# Packing helices against a greasy groove with charged edges

The chemical problem here is a mixed surface. The target offers a groove lined with aliphatic side chains, but acidic and basic residues stand close around it. A binder has to bury enough hydrophobic surface to hold on, while placing charge where the target's own charges can answer it. The target is an ArsR/SmtB family transcription factor from Gammaproteobacteria, one of a family of DNA-binding repressors, many of which respond to metal ions.

Target sequence: MASHAVELLKAMANEWRLMILCQLADGEKTVSELQSILGLSQSALSQHLAVLRRERVVSARKHAQSVSYSLAGEAAPKVMHTLHEVFCEAQGGE

The binder is a minibinder of 85 residues, built from helices.

Starting binder sequence: SRREERAERAAERLIEIIDESDDDFAVHLMDFLMEVFLKNPEGRRVMERLFDRLEEKIGDDEDARKLLEKIRRRYEREKEEYESQ

Backbone model:
């Protein structure tokens, strides 16, 4: 529990990964939607998502030809919901 | 103001998360929040509200008080270092 929680928080502590998590705080999004919103290359986005998925911060869902991501577990959604009001809204303007 | 209202709501939600967690997770969450919020003025506002609320909430719990003082001193030190750049 504790060592997993530390690795989870470390995975969240990156500027790009926090921006991804901000977008997922509003709900599930496809890889294409995340690319469009964030302006990241597919390879950069895939690398960040892999880190987040490995530490179980997000989960992937396949539907037909697309992959979607959402916040996973209990801790990440609670933390990101709080950060969304303060950090995510400040990043996206007021 | 709207900024103060947001900081109050965020602090309340963070306290709820801390209350639902074991102590080890709560300590690492505080470390994470300091890393995320230190360079963001709105984040610093949230951190200072959170410290004030936690101080009110823990009352006579000596171990919690000592831990909170240690974390708050670290926060203040890091804030001063950032601002002196």
């Amino acid at each position: 529990m504790a060592s997993h929680a530390v690795e989870l928080l470390k995975a969240m502590a990156n500027e790009w990964r926090l921006m991804i998590l901000c977008q997922l705080a509003d709900g599930e999004k496809t890889v294409s939607e995340l690319q469009s919103i964030l302006g990241l290359s597919q390879s950069a986005l895939s690398q960040h998502l892999a880190v987040l998925r490995r530490e179980r911060v997000v989960s992937a869902r396949k539907h037909a030809q697309s992959v979607s991501y959402s916040l996973a577990g209990e801790a990440a959604p609670k933390v990101m919901h709080t950060l969304h009001e303060v950090f995510c809204e400040a990043q996206g303007g007021e | 103001s709207r900024r103060e209202e947001r900081a109050e709501r965020a602090a309340e939600r963070l306290i709820e998360i801390i209350d639902e967690s074991d102590d080890d997770f709560a300590v690492h969450l505080m470390d994470f929040l300091m890393e995320v919020f230190l360079k963001n003025p709105e984040g610093r506002r949230v951190m200072e509200r959170l410290f004030d609320r936690l101080e009110e909430k823990i009352g006579d719990d000596e171990d919690a008080r000592k831990l909170l003082e240690k974390i708050r001193r670290r926060y203040e030190r890091e804030k001063e270092e950032y601002e002196s750049q």

Structures and outcomes alike are computed, not measured: each verdict on binding is a prediction drawn from a modelled interface.

## The groove and the helices facing it

In the starting model, two binder helices do most of the work. On helix 1, the binder's R9 and R13 form salt bridges with target E85, E20 pairs with target K78, and L14 and I17 lie over target T82, K78 and V79. On helix 2, the binder's F25 and H28 cover target A5, A75 and V6, F32 fills the pocket formed by target L9, M12, A13, L18 and L83, and F37 rests on target L83 and V86. Helix 3 adds V46 against target V86.

## T82 and the central pocket

Two changes are made to the binder: L14R and F32L. The predicted outcome for binding is a large decline, so the starting design remains the reference. L14 is a helix 1 residue packed on target T82, and F32 is the helix 2 residue filling the central pocket. The variant's interface is not modelled with confidence, so its new contacts cannot be read. A likely reason is that arginine puts a charge where a greasy side chain had been packed, though the smaller leucine at 32 could also contribute.

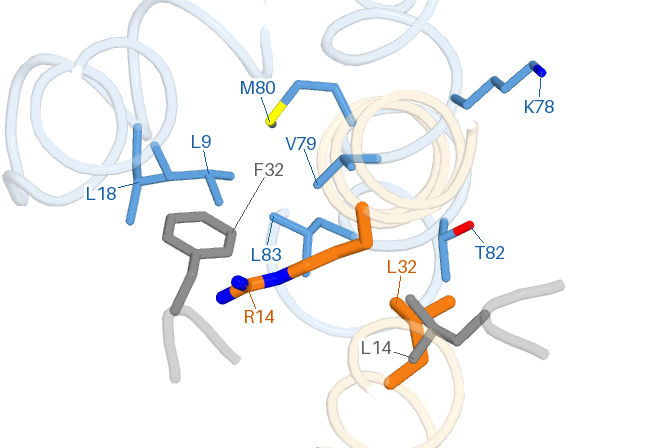
Close-up of L14R and F32L, the variant laid onto the earlier design's pose, with the old side chains gray, the new ones orange and target residues L9, L18, K78, V79, M80, T82 and L83 blue. In every panel, a dashed line is a polar contact in that particular model; the text follows the consensus of the predictions, so the two can differ.

The next step pairs L14S with E42Q, and the prediction is that this impairs binding. The reference is unchanged. L14 again gives up its packing on target T82, this time for a small polar serine, while E42, on helix 3, has only a slight contact with target V86 to begin with. The model does not settle on a trustworthy interface for the variant. Lost hydrophobic surface at 14 is a plausible cause, but the pair is not separated.

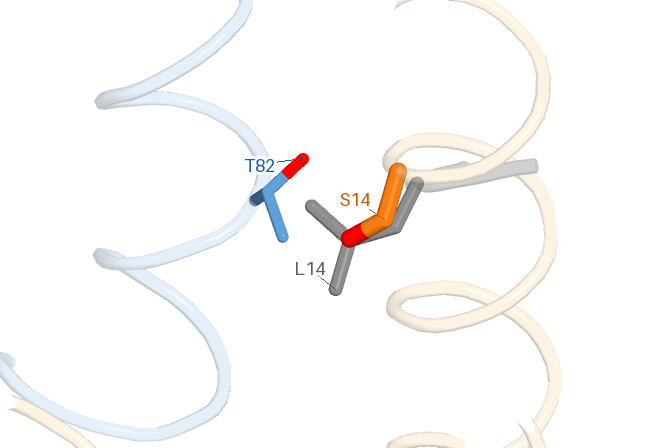
Close-up of L14S beside target T82.

## The acidic edge and the L83/V86 patch

The R6K, D23N mutant is predicted to bind the target far more avidly than the reference, and both changes are carried forward. R6 sits near the start of helix 1, where it only grazes target E85 and V86; K6 packs on E85. D23, at the start of helix 2, has no steady target contact before or after. Elsewhere, the binder's A10 gains contact with target V86 and L33 with target L83, while I17, V36 and V46 each lose one. A positive side chain held against an acidic one makes sense, but these modest shifts do not fully explain so large a predicted gain.

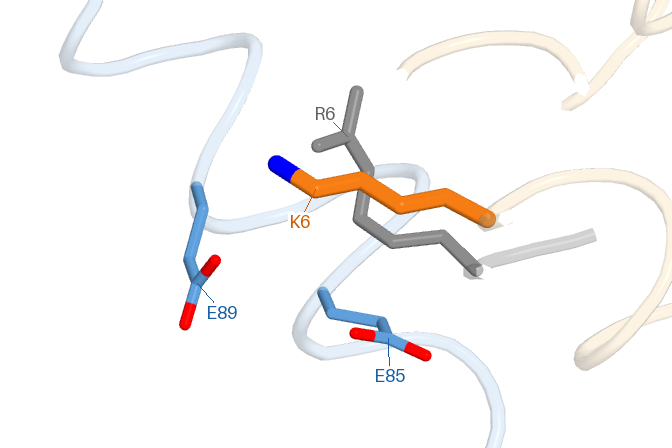
Close-up of R6K with target residues E85 and E89.

Two changes are made to this new reference: L14S and F37Y. The predicted outcome for binding is a large decline, and neither is kept. L14 covers target T82, and F37, on helix 2, packs on target L83 and V86. No reliable arrangement emerges for the variant. Tyrosine keeps the aromatic ring but brings a polar hydroxyl to a greasy patch, and serine removes hydrophobic surface; either could contribute.

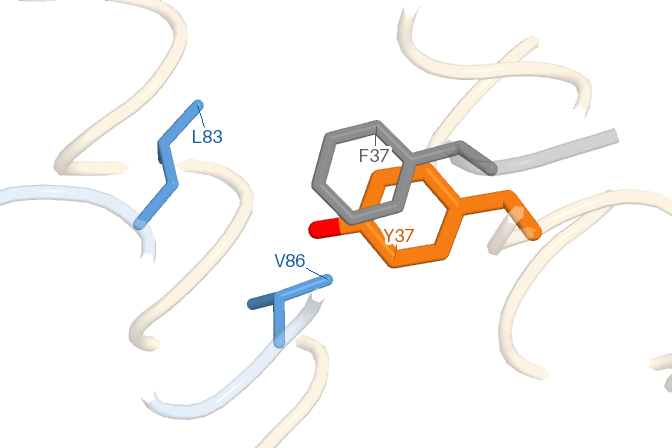
Close-up of F37Y with target residues L83 and V86.

## K78 and the A2/V6 end

E20A together with L29V is predicted to impair binding, and by a wide margin; the reference stands. The binder's E20, on helix 1, forms a salt bridge with target K78. L29, on helix 2, lightly touches target L9 and V79. The variant's pose is too uncertain to show what replaces these contacts. Alanine cannot pair with a lysine, so the loss of that charge is a reasonable suspect, with the trimmed side chain at 29 a possible accomplice.

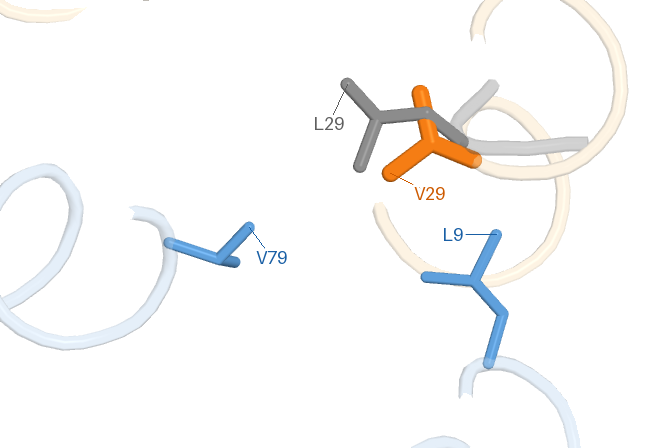
Close-up of L29V, the variant laid onto the earlier design's pose, with target residues L9 and V79.

The D24E, I58V mutant is predicted to bind the target about as well as the reference, which is therefore retained. D24 sits on helix 2 and brushes target A2 and V6; glutamate, one methylene longer with the same charge, packs on both. I58, on helix 3, has no steady contact with the target in either form. The extra reach at 24 appears to add too little to shift the prediction.

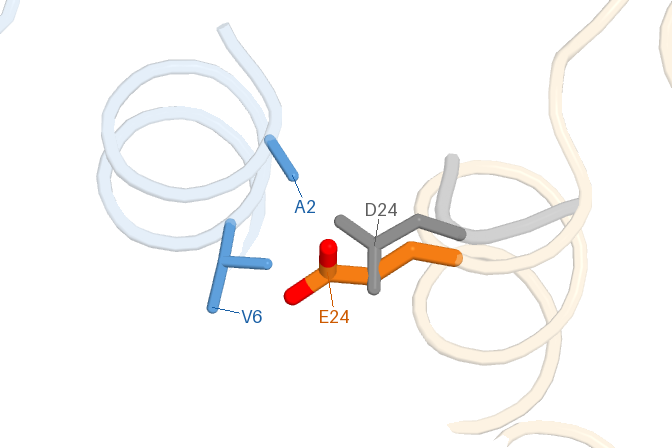
Close-up of D24E with target residues A2 and V6.

Two changes are made on helix 1: K6T and I17Q. The predicted outcome for binding is a large decline, and the reference does not move. T6 still packs on target E85 and also meets V86, but it no longer carries a positive charge. I17 had packed on target K78; Q17 only skims target T82, and the neighboring salt bridge from the binder's E20 to K78 disappears. The likely cost is the combined loss of charge pairing and hydrophobic packing, with no way to divide it between the two changes.

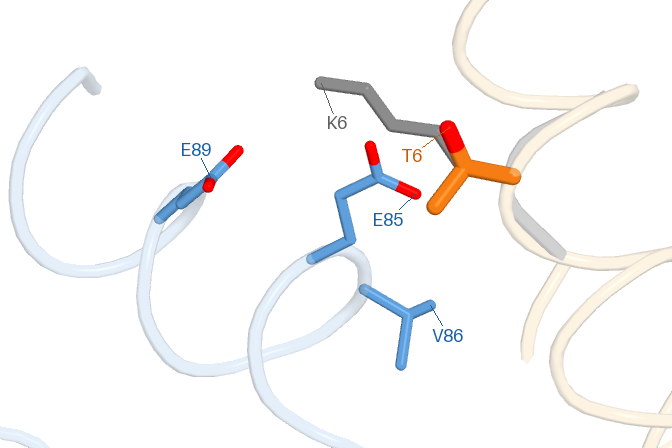
Close-up of K6T with target residues E85, V86 and E89.

K6R with H28Y is predicted to impair binding, again by a large amount, so K6 and H28 stay in the reference. Arginine keeps the positive charge and still packs on target E85. On helix 2, H28 packs on target V6, and Y28 covers both V6 and K10. Nothing in these contacts accounts for the predicted loss: each new side chain holds its old partner, and one gains another.

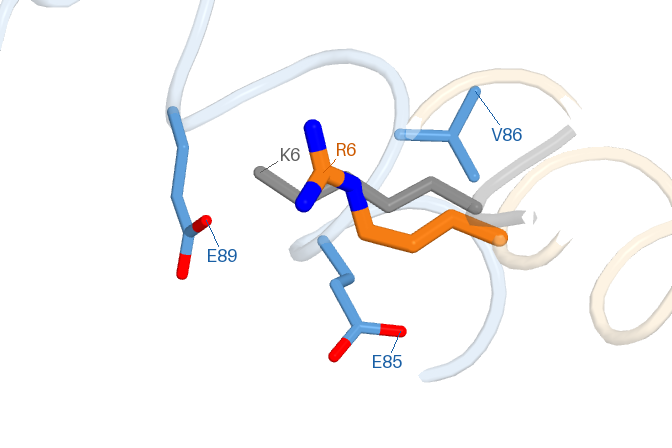
Close-up of K6R with target residues E85, V86 and E89.

## From A5 to L18, along helix 2

The F25Q, E35L mutant is predicted to bind the target far less avidly than the reference, which is kept. F25 packs on target A5 and L9; E35 packs on target A13 and L18. The modelled interface of the variant is not dependable. Replacing an aromatic ring with a polar amide against aliphatic neighbors is a likely source of trouble, although the effect of leucine at 35 cannot be told apart from it.

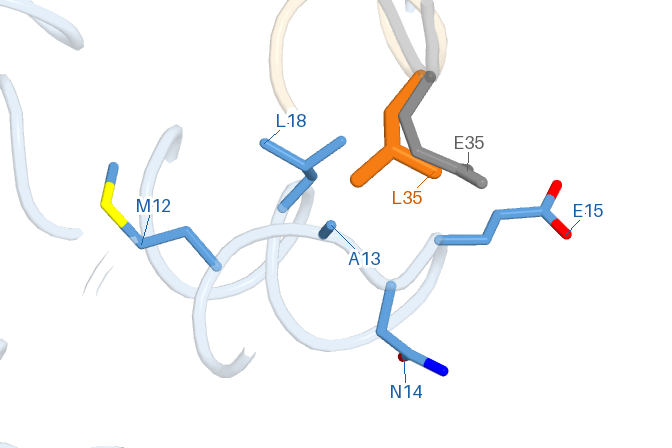
Close-up of E35L, the variant laid onto the earlier design's pose, with target residues M12, A13, N14, E15 and L18.

Two changes are made to helix 2: F25L and F37I. The predicted outcome for binding is a large decline, and both phenylalanines remain in the reference. F25 covers target A5 and L9, and F37 covers target L83 and V86. The variant again lacks a pose firm enough to interpret. Both replacements stay hydrophobic but are smaller and not aromatic, so reduced surface at one or both places may be the reason.

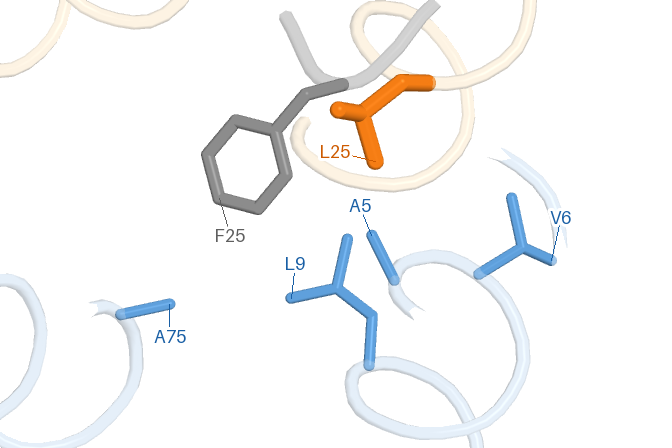
Close-up of F25L with target residues A5, V6, L9 and A75.

D24E combined with F32L is predicted to improve binding, and the pair enters the reference. E24 packs on target V6, where D24 had made only light contact with A2 and V6. L32 keeps target M12, A13, L18 and V79 but gives up L9 and L83. Nearby, the binder's I17 gains target T82 and E35 gains target N14. Those gains may compensate for the contacts lost at 32, though the contacts alone do not prove it.

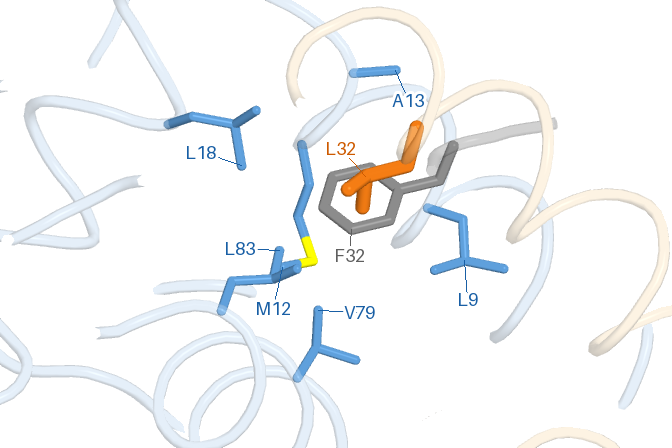
Close-up of F32L with target residues L9, M12, A13, L18, V79 and L83.

The L32F, E35G mutant is predicted to bind the target much as the reference does, and the reference is left alone. F32 recovers target L9 and L83. G35, having no side chain, loses the packing on target A13, N14 and L18. The binder's F25 picks up target A75, while I17 loses T82 and the salt bridge from the binder's K39 to target E15 is gone. Gains in the pocket may simply offset losses around it.

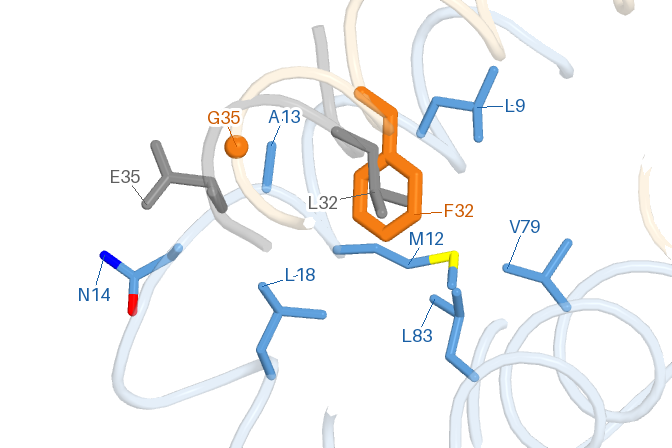
Close-up of L32F and E35G with target residues L9, M12, A13, N14, L18, V79 and L83.

Two changes are made to helix 2: L32F and F37L. The predicted outcome for binding is a decline, and neither is adopted. F32 once more regains target L9 and L83, but L37 only lightly touches target L83 and V86, where F37 had packed on V86. The binder's I17, E35 and K39 also lose their contacts with target T82, N14 and E15. The weaker packing at 37 and these scattered losses plausibly outweigh the fuller pocket.

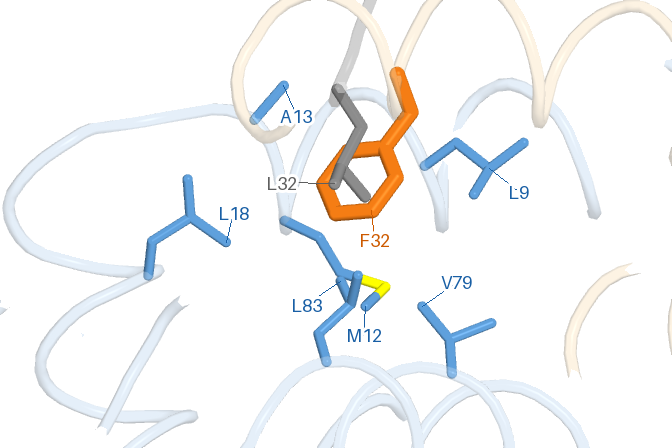
Close-up of L32F with target residues L9, M12, A13, L18, V79 and L83.

## Helix 1 over V86 and T82

A7Y with D31I is predicted to improve binding, and both changes join the reference. A7, on helix 1, barely reaches target V86; Y7 packs on it. D31, on helix 2, makes slight contact with target A13, and I31 does no more. A salt bridge between the binder's K6 and target E89 is lost. The larger aromatic surface on V86 is the clearest candidate for the gain, but the contribution of I31 is not isolated.

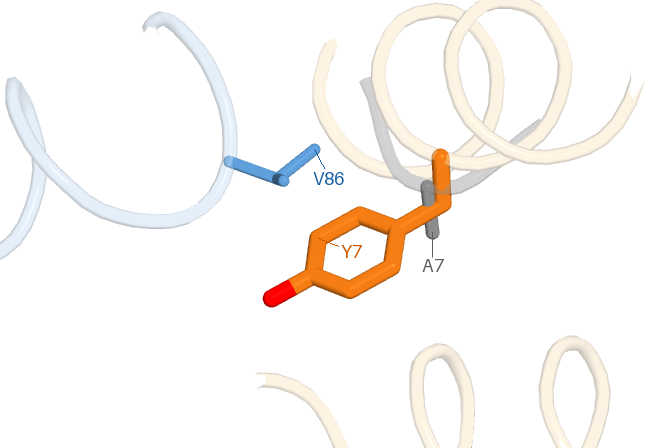
Close-up of A7Y with target residue V86.

The L14F, V46I mutant is predicted to bind the target less avidly than the reference, so L14 and V46 stay. F14 keeps target T82 and adds L83, and the K6 bridge to target E89 returns. Residue 46, on helix 3, has no steady target contact in either form. Meanwhile the binder's L32 and E35 lose target L18, and L33 loses target L83. The larger ring may disturb packing elsewhere, which would fit the decline.

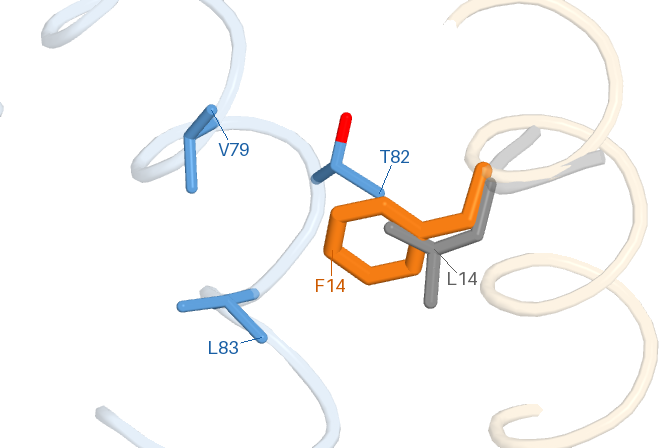
Close-up of L14F with target residues V79, T82 and L83.

Two changes are made to the binder: L14F and K39S. The predicted outcome for binding is no real change, and the reference is kept. F14 again spans target T82 and L83, while L33 loses L83. K39, in a loop, gives up its salt bridge with target E15 on becoming serine, and the binder's E24 gains target A2. The small gains and losses may balance.

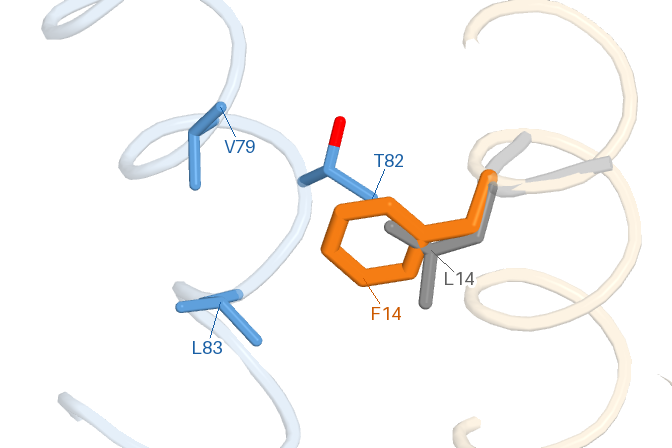
Close-up of L14F with target residues V79, T82 and L83.

## The finished interface

The best design overall is the last reference, which carries R6K, A7Y, D23N, D24E, D31I and F32L. It is predicted to bind far better than the starting design, and its modelled interface is confident.

Final binder sequence: SRREEKYERAAERLIEIIDESDNEFAVHLMILLMEVFLKNPEGRRVMERLFDRLEEKIGDDEDARKLLEKIRRRYEREKEEYESQ

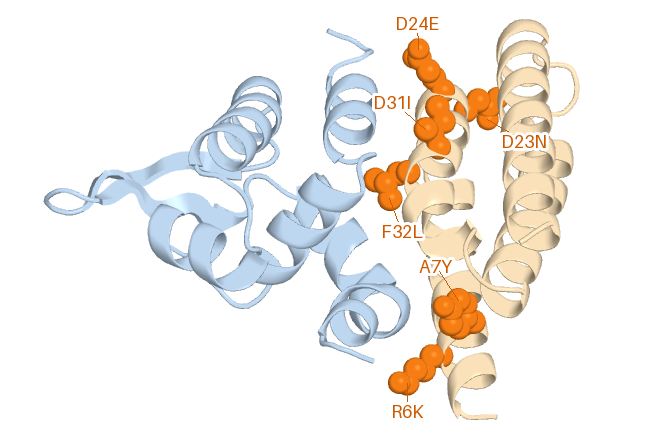
The whole final complex, with the target pale blue, the binder pale orange, and the side chains that differ from the start shown as orange spheres.

## What this target wants from a binder

The predictions favor a hydrophobic core spread over two helices. On helix 2, phenylalanine is the best choice seen at 25, facing target A5 and L9, and at 37, facing target L83 and V86. Glutamine and leucine at 25, and tyrosine, isoleucine and leucine at 37, all appear in predicted declines, though always beside a second change. Position 32 needs a hydrophobic side chain for the pocket around target M12, A13, L18 and V79. Both leucine and phenylalanine can serve there, and filling more of the pocket brings no clear advantage.

On helix 1, leucine suits position 14 over target T82. Arginine and serine there accompany predicted losses, and phenylalanine reaches further without a predicted gain. Tyrosine at 7 is favored for covering target V86, and a hydrophobic residue at 17 looks safer than glutamine.

Charge belongs at the edges. Lysine at 6 and arginine at 9 suit target E85, and glutamate at 20 suits target K78. Arginine at 6 fares poorly alongside H28Y for reasons the contacts do not reveal, so positive charge alone may not be enough. The link from K39 to target E15 seems less essential, since the design with serine there is predicted to hold level, albeit with L14F present.

What to avoid, then, is polar or charged substitution in the greasy center, shrinking the phenylalanines at 25 and 37, and removing the acid that meets K78. Because the changes came in pairs, these are preferences to test one at a time, not settled rules.